The target is a bacterial DUF4440 domain-containing protein.

Target sequence: MSIDDEILACESALVNAQLTSDVAVLDRLLDDQLVFTAIDGTLASKADDLSLHRSGRLRITKMDPLDRQLLHLGGTSVVSVRMDAEAVMDGAPVTATLRYTRVWHKRSDGWRLVAGHMSTVP

Starting minibinder: MEERNYTVRVGDARVEATAIRERLGENRYRMTLYLRFINRGRSAYVRVTVEGDSDDDEDVERLIRAAANFLQGFRLSQ

Computed backbone of the complex, before any changes:
């Protein structure tokens, strides 16, 4: 299995866990020291993400990746991907097009997401 | 479509929004929101779409807050 295939599987598992709010899978995929930068520049942690999914305030109903690019640097891989997302947040349907940069790092027990950044798409 | 401007508070942040309204049918509206988050001298523009069953200002402000919470609290691919 190529590194491309491994990272695409991680990306697919992440999206599927988000679509189902599968906190156990998210807990496994997200590194304990994850640093995520939200659209307004604020930082969020793994705990923040898990708490949001546990709260039931967010239901993601669509996450369609487009224009995905991968860069492999040994035990670290960088992904840039456009996401066409649909969700219900606090009872309101929301649709957004976003671009993510994600950094996956390989540990002894598999790949972990260690960093991410959400940006606008014009 | 109608364009209106809003300012709402989400936590400690001020969110300015330009909302462009499109009627989809009876009691169905689509709002294209151009959001500007103003937090400690920083700002970011983002375009999101929300749907609701009313275009009253109070309901549009509720949709703006939901979209802002989605973008601040939601990490789609963390």
């Amino acid at each position: 299995m190529s590194i491309d295939d491994e990272i695409l599987a991680c990306e697919s598992a992440l999206v599927n866990a988000q679509l189902t709010s599968d906190v156990a899978v998210l807990d496994r995929l997200l590194d304990d020291q994850l640093v995520f930068t939200a659209i307004d520049g604020t930082l969020a942690s793994k705990a923040d993400d898990l708490s949001l999914h546990r709260s039931g305030r967010l239901r993601i109903t669509k996450m369609d990746p487009l224009d995905r690019q991968l860069l492999h640097l040994g035990g670290t891989s960088v992904v840039s991907v456009r996401m066409d997302a649909e969700a219900v947040m606090d009872g309101a349907p929301v649709t957004a097009t976003l671009r993510y940069t994600r950094v996956w790092h390989k540990r002894s027990d598999g790949w972990r997401l260690v960093a991410g950044h959400m940006s606008t798409v014009p | 479509m109608e364009e209106r401007n809003y300012t709402v508070r989400v936590g400690d942040a001020r969110v300015e929004a330009t909302a462009i309204r499109e009627r989809l049918g009876e009691n169905r509206y689509r709002m294209t929101l151009y959001l500007r988050f103003i937090n400690r001298g920083r700002s970011a523009y983002v375009r999101v779409t929300v749907e609701g069953d009313s275009d009253d200002d109070e309901d549009v402000e509720r949709l703006i807050r939901a979209a802002a919470n989605f973008l601040q609290g939601f990490r789609l691919s963390q």

All structures and binding outcomes described here are computational predictions, and none comes from an experiment.

The first candidate introduces V48L, F70R and R75E into the starting binder, the initial template. V48 touches target A96, F70 sits among target L58, A87, M89 and V94, and R75 meets target A44. When modeled, this combination appears to impair binding severely. No reliable pose emerges, plausibly because arginine brings charge into a hydrophobic patch.

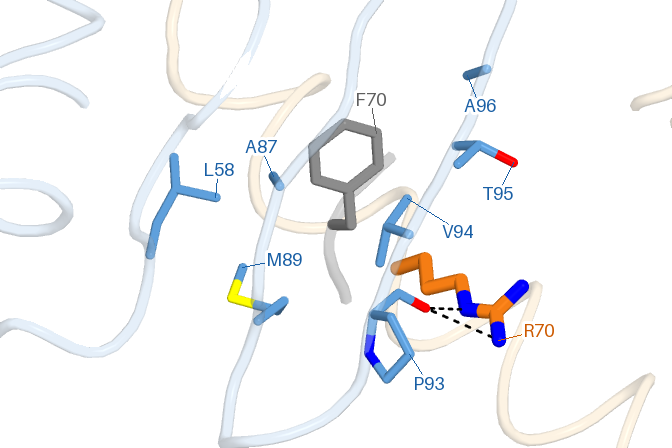
Binder F70R near target L58, A87, M89 and V94, with the old side chain gray, the new one orange and target residues blue. Throughout, dashed lines are the polar contacts of just the one model drawn; the text goes by what most predictions agree on, which may be fewer bonds.

F37M and F70E alter the rings lying against target I39 and D40 and against that hydrophobic patch, respectively. As for this pair, the binder ends up with far weaker predicted binding. Its placement is uncertain, and burying a charge at binder position 70 is again a likely cost.

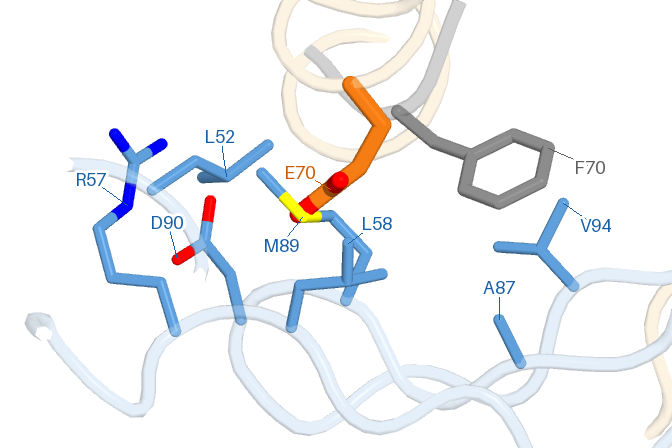
Binder F70E, overlaid on the template's pose, near target L58, M89 and V94.

A44K and V48E change two strand residues, the first grazing target I39 and the second touching target A96. Upon these substitutions, the complex is predicted to form far less readily. No dependable pose results; charges probably suit these nonpolar neighbors poorly.

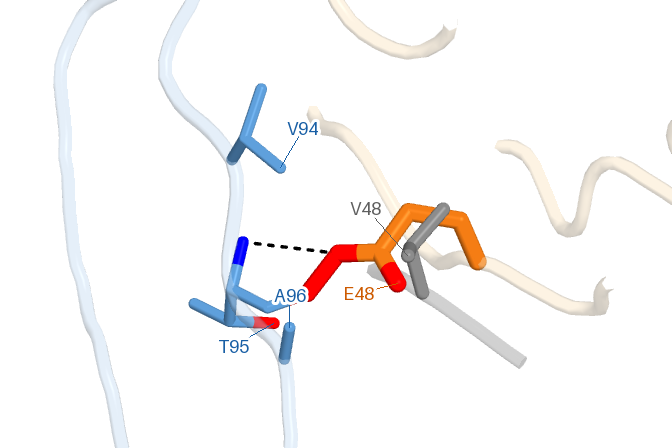
Binder V48E near target V94, T95 and A96.

V50I enlarges a residue resting on target V94, while L76I alters a loop residue with no lasting contact. By the model's reckoning, this variant is a weaker binder than the template. Without a settled pose, the cause is unclear.

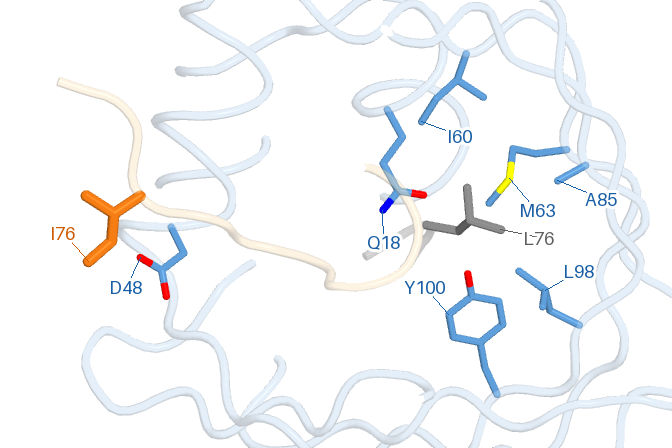
Binder L76I, overlaid on the template's pose, near target D48, I60 and M63.

V48A trims the side chain against target A96, and T49S changes a residue whose backbone hydrogen-bonds to that of target T95. The binder bearing both outperforms the template in the prediction and replaces it. S49 keeps the bond, while A48 only brushes target T95 and A96. Smaller side chains may let the paired strands fit more comfortably.

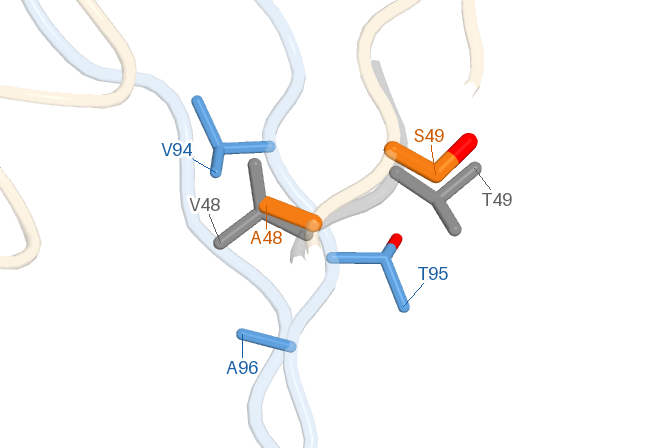
Binder V48A and T49S beside target V94, T95 and A96.

F70W enlarges the ring in the hydrophobic patch, while R75H and S77R change loop residues that graze target L52 and D49, respectively. Modeled together, they appear to leave binding essentially unaffected, and the template stays. In a shifted pose, W70 adds target A85 and E86, H75 meets target T42, and R77 has no stable partner. Binder N69 loses target M89, perhaps offsetting the gains.

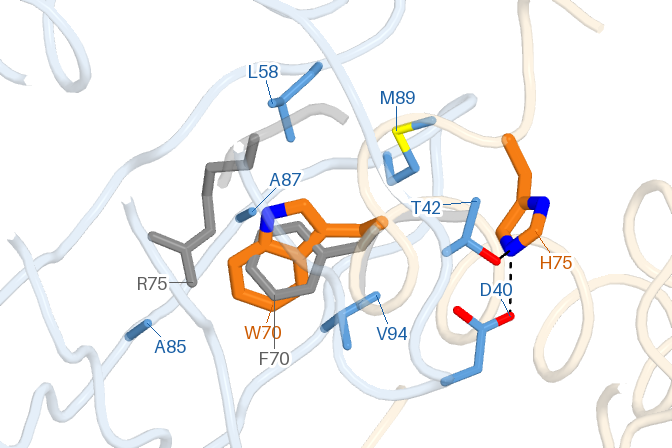
Binder F70W and R75H with target T42, L58, A85 and M89.

A13T, A44S and Q72M come next. A13 has no persistent contact, A44 rests on target I39, and Q72 hydrogen-bonds to target D40. With this set, the binder ends up binding better in the model and becomes the template. The pose shifts: T13 hydrogen-bonds to target D40, M72 lies against that aspartate, and S44 bonds to the backbone of target I39. The small hydroxyl groups may secure this target loop, though no substitution is tested alone.

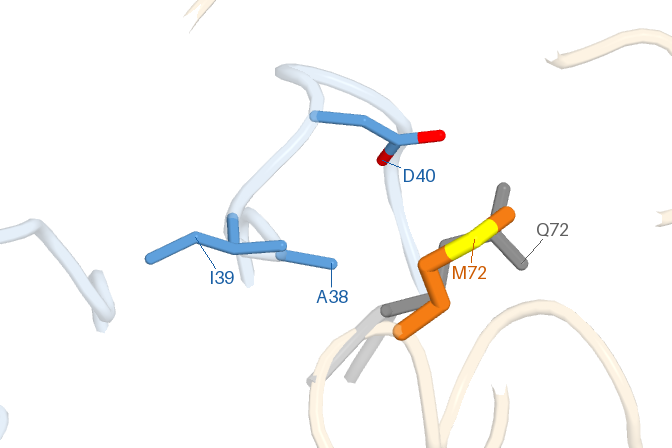
Binder Q72M near target A38, I39 and D40.

V46M, A66G and Q78K affect, in turn, a contact with target I39 and T120, a helix residue skimming target M89, A92 and V94, and the unengaged terminus. Upon substitution, the modeled complex forms far less readily. M46 reaches target L98, but the pose moves, and binder F37, L71 and F74 lose target D40, L98 and D48, respectively. Methionine may crowd the interface, or glycine may loosen the helix.

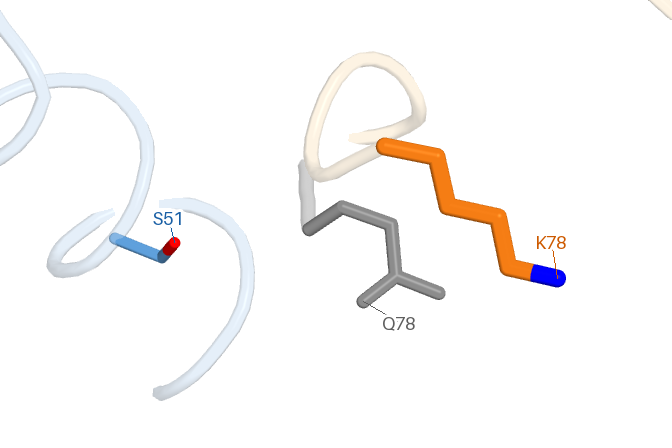
Binder Q78K with target S51.

Y45I and V46G change adjacent strand residues, one grazing target T120, the other pressing on target I39 and T120. By the model's reckoning, this variant is a stronger binder than the template, and it is carried forward. Both new residues only skim target I39 and T120. Binder A66 gains target M89, A67 loses target V94, and L71 trades target L98 for I39. Less bulk on the strand may let the helix settle differently.

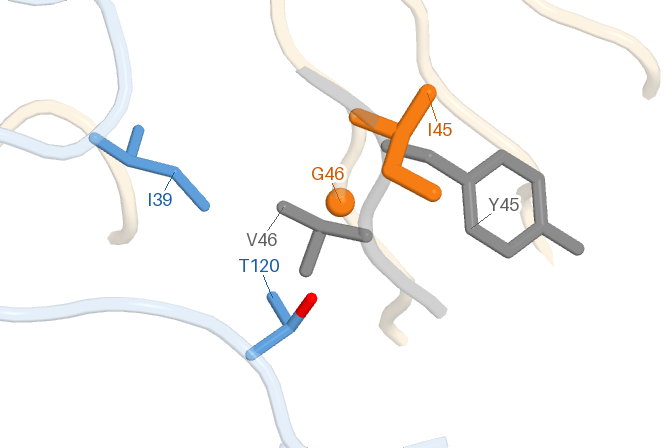
Binder Y45I and V46G beside target I39 and T120.

N39R replaces a residue brushing target D40 and T42, and F74Y a ring resting on target D48 and D49. The binder bearing them is predicted to perform like the template, which is retained. R39 engages target T42 while Y74 only grazes target D48, so gain and loss may cancel.

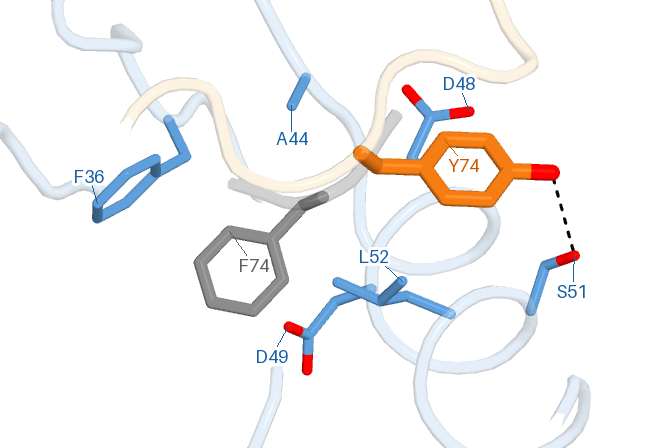
Binder F74Y near target D48, D49 and L52.

G73Y and S77D lie in the binder's terminal loop, where G73 skims target L52 and S77 has no regular partner. The modeled pair appears to leave binding much the same and is not kept. Y73 contacts target F36, A44 and D49, hydrogen-bonding to the last; why this brings no benefit is unclear.

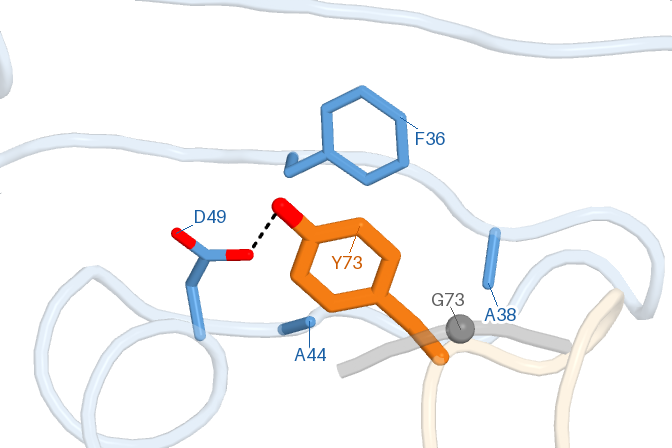
Binder G73Y with target F36, A44 and D49.

R47V and R75K replace arginines that lightly touch the target, the first at A96, T120 and P122, the second at T42 and D48. As for this candidate, predicted binding ends up about as before, and the template stands. V47 makes a backbone hydrogen bond to target T120 and meets target P122, while K75 meets target T42. Neither arginine seems essential.

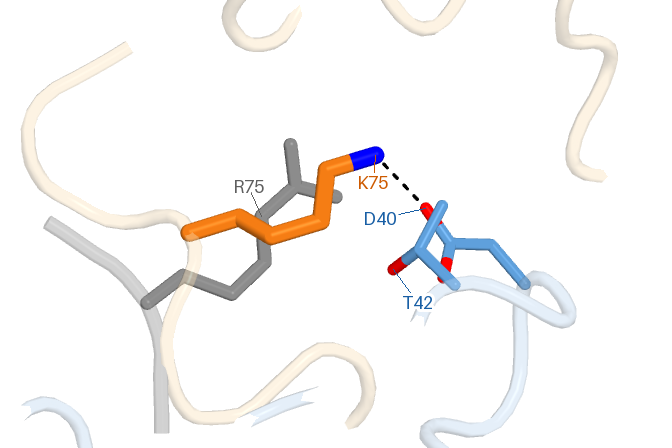
Binder R75K near target D40 and T42.

N69W, L71V and R75F alter contacts with target M89, target I39 and, faintly, target T42 and D48, respectively. Upon these changes, the complex is expected to form far less readily. V71 keeps its partner, W69 adds target L52, R57 and D90, and F75 covers target A38, T42 and A44. However, binder V50 and E51 no longer nestle against target V94 and P93, suggesting that the new rings disturb the strand's fit.

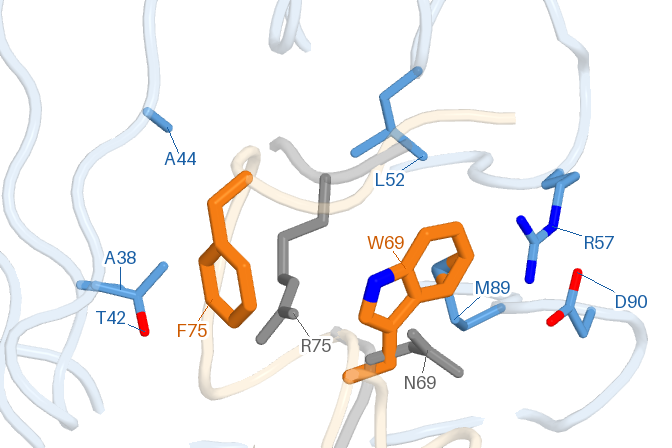
Binder N69W and R75F with target T42, A44, R57 and M89.

L63D and L76E replace leucines that graze the target, one at A92, the other at D48 and L52. By the model's reckoning, this variant is about as good a binder as the template, which remains. D63 still skims target A92, E76 meets target S51, and binder A67 regains target V94. Both sites are probably peripheral enough to accept charge.

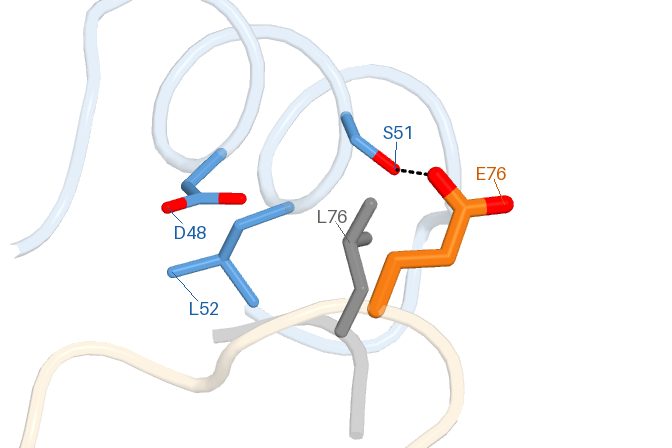
Binder L76E near target D48, S51 and L52.

A66F and N69I change two helix residues lying on target M89, and G73A a residue brushing target L52. The binder bearing all three greatly underperforms the template in the calculation. No trustworthy pose is found; phenylalanine may be too large for the alanine's place.

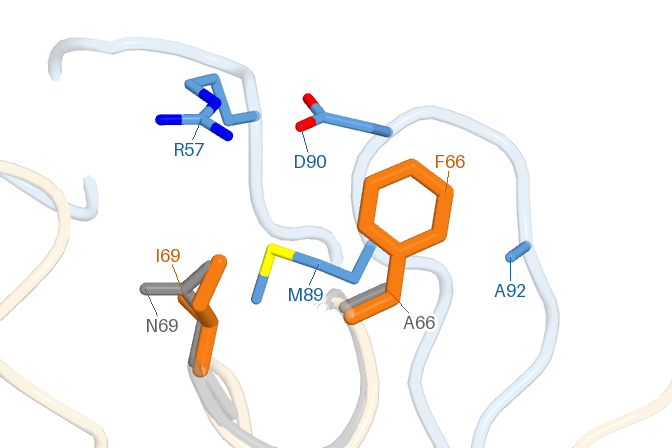
Binder A66F and N69I near target R57, M89, D90 and A92.

I45M changes a light contact with target I39 and T120, while F70V removes the ring from among target L58, A87, M89, V94 and L98. As modeled, the pair appears to impair binding severely. M45 touches the same residues, but the pose shifts and V70 misses target L58 and L98. Valine is probably too short to fill the patch.

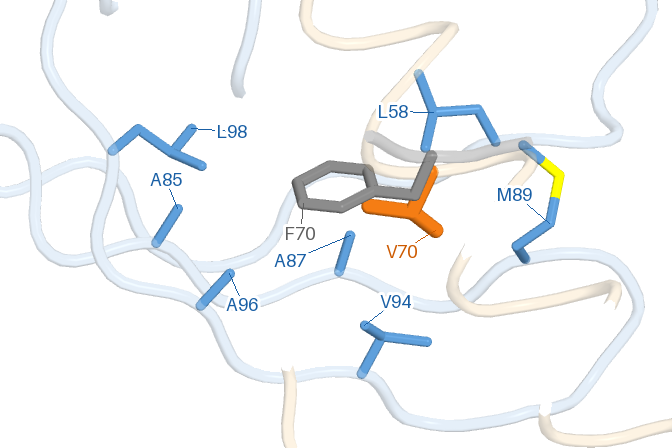
Binder F70V with target L58, A87, M89, V94 and L98.

N39H alters a faint contact with target D40 and T42, and M72K a firmer one with target D40. With these, the binder ends up binding about as well in the model, and the template is unchanged. H39 meets target T42, and K72 forms a salt bridge with target D40, which may only repay the cost of desolvating the charges.

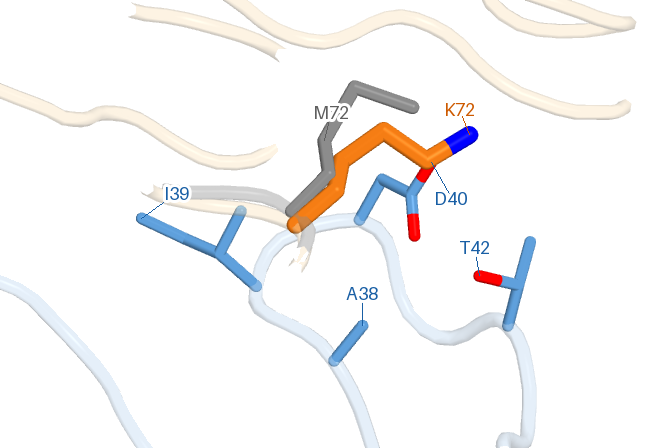
Binder M72K near target I39, D40 and T42.

S44F replaces the hydroxyl bonded to the backbone of target I39, and E51Y a residue backbone-paired with target P93. Upon these substitutions, the computed complex forms less readily. Y51 preserves the pairing and F44 lies on target I39 and D40, but binder F37 loses both and T13 loses its bond to target D40. The new ring probably displaces them.

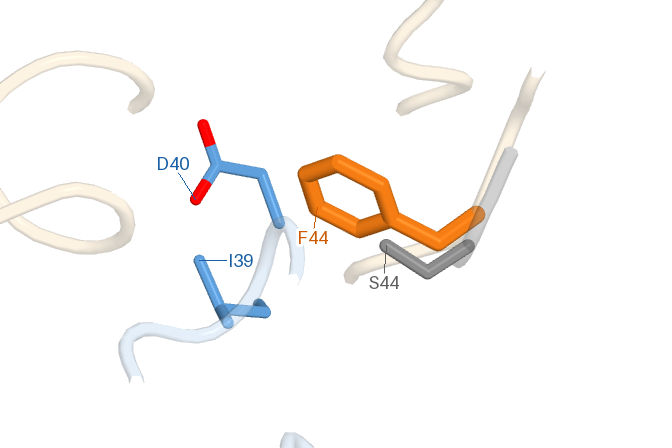
Binder S44F beside target I39 and D40.

N39D changes a residue skimming target D40 and T42, and A67S one skimming target V94. By the model's reckoning, this variant is a far weaker binder than the template. S67 keeps its light contact, but D39 grazes only target T42, and binder T13 loses its bond to target D40. Repulsion between the two aspartates is a plausible cause.

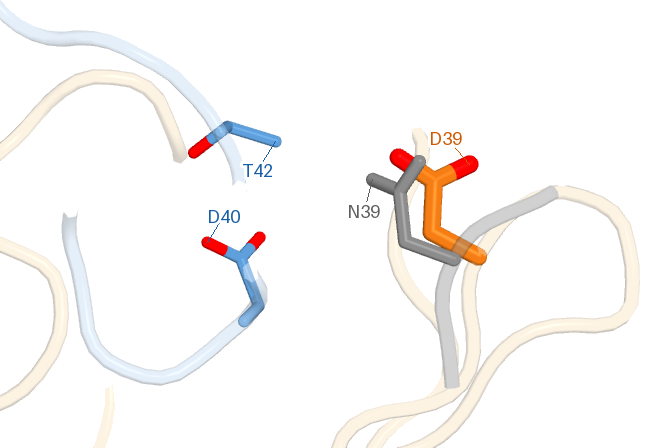
Binder N39D near target D40 and T42.

The best design carries A13T, A44S, Y45I, V46G, V48A, T49S and Q72M. Its interface is modeled with confidence, and it is predicted to bind far better than the start.

Final sequence: MEERNYTVRVGDTRVEATAIRERLGENRYRMTLYLRFINRGRSSIGRASVEGDSDDDEDVERLIRAAANFLMGFRLSQ

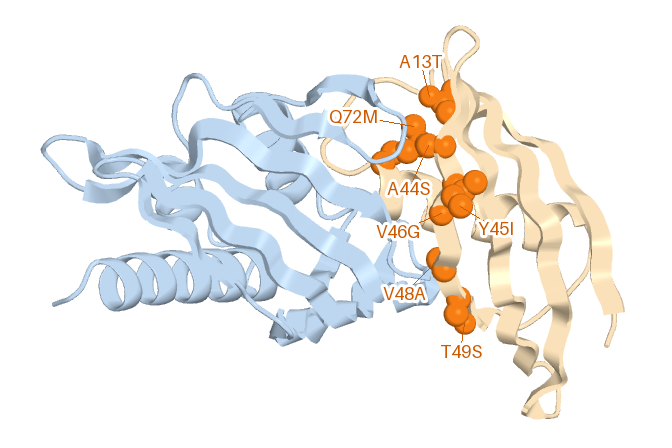
The final complex, with the target pale blue, the binder pale orange and side chains that differ from the start as orange spheres.

The predictions favor a large aromatic residue at binder position 70, filling the patch of target L58, A87, M89, V94 and L98, with A66 and N69 against target M89. They favor a strand whose positions 49 and 51 pair with the backbone of target T95 and P93, with V50 on target V94 and small residues at binder positions 46 and 48. Around target I39 and D40, they prefer small hydroxyl side chains at binder positions 13 and 44, supported by packing from F37, L71 and M72.

Because substitutions come in groups, individual liabilities are inferred. The predictions argue against a charged or short residue at binder position 70, bulk at 44, 46, 48 and 66, and acids at 39 and 48. Extra contacts from the binder's terminal loop bring no clear predicted gain.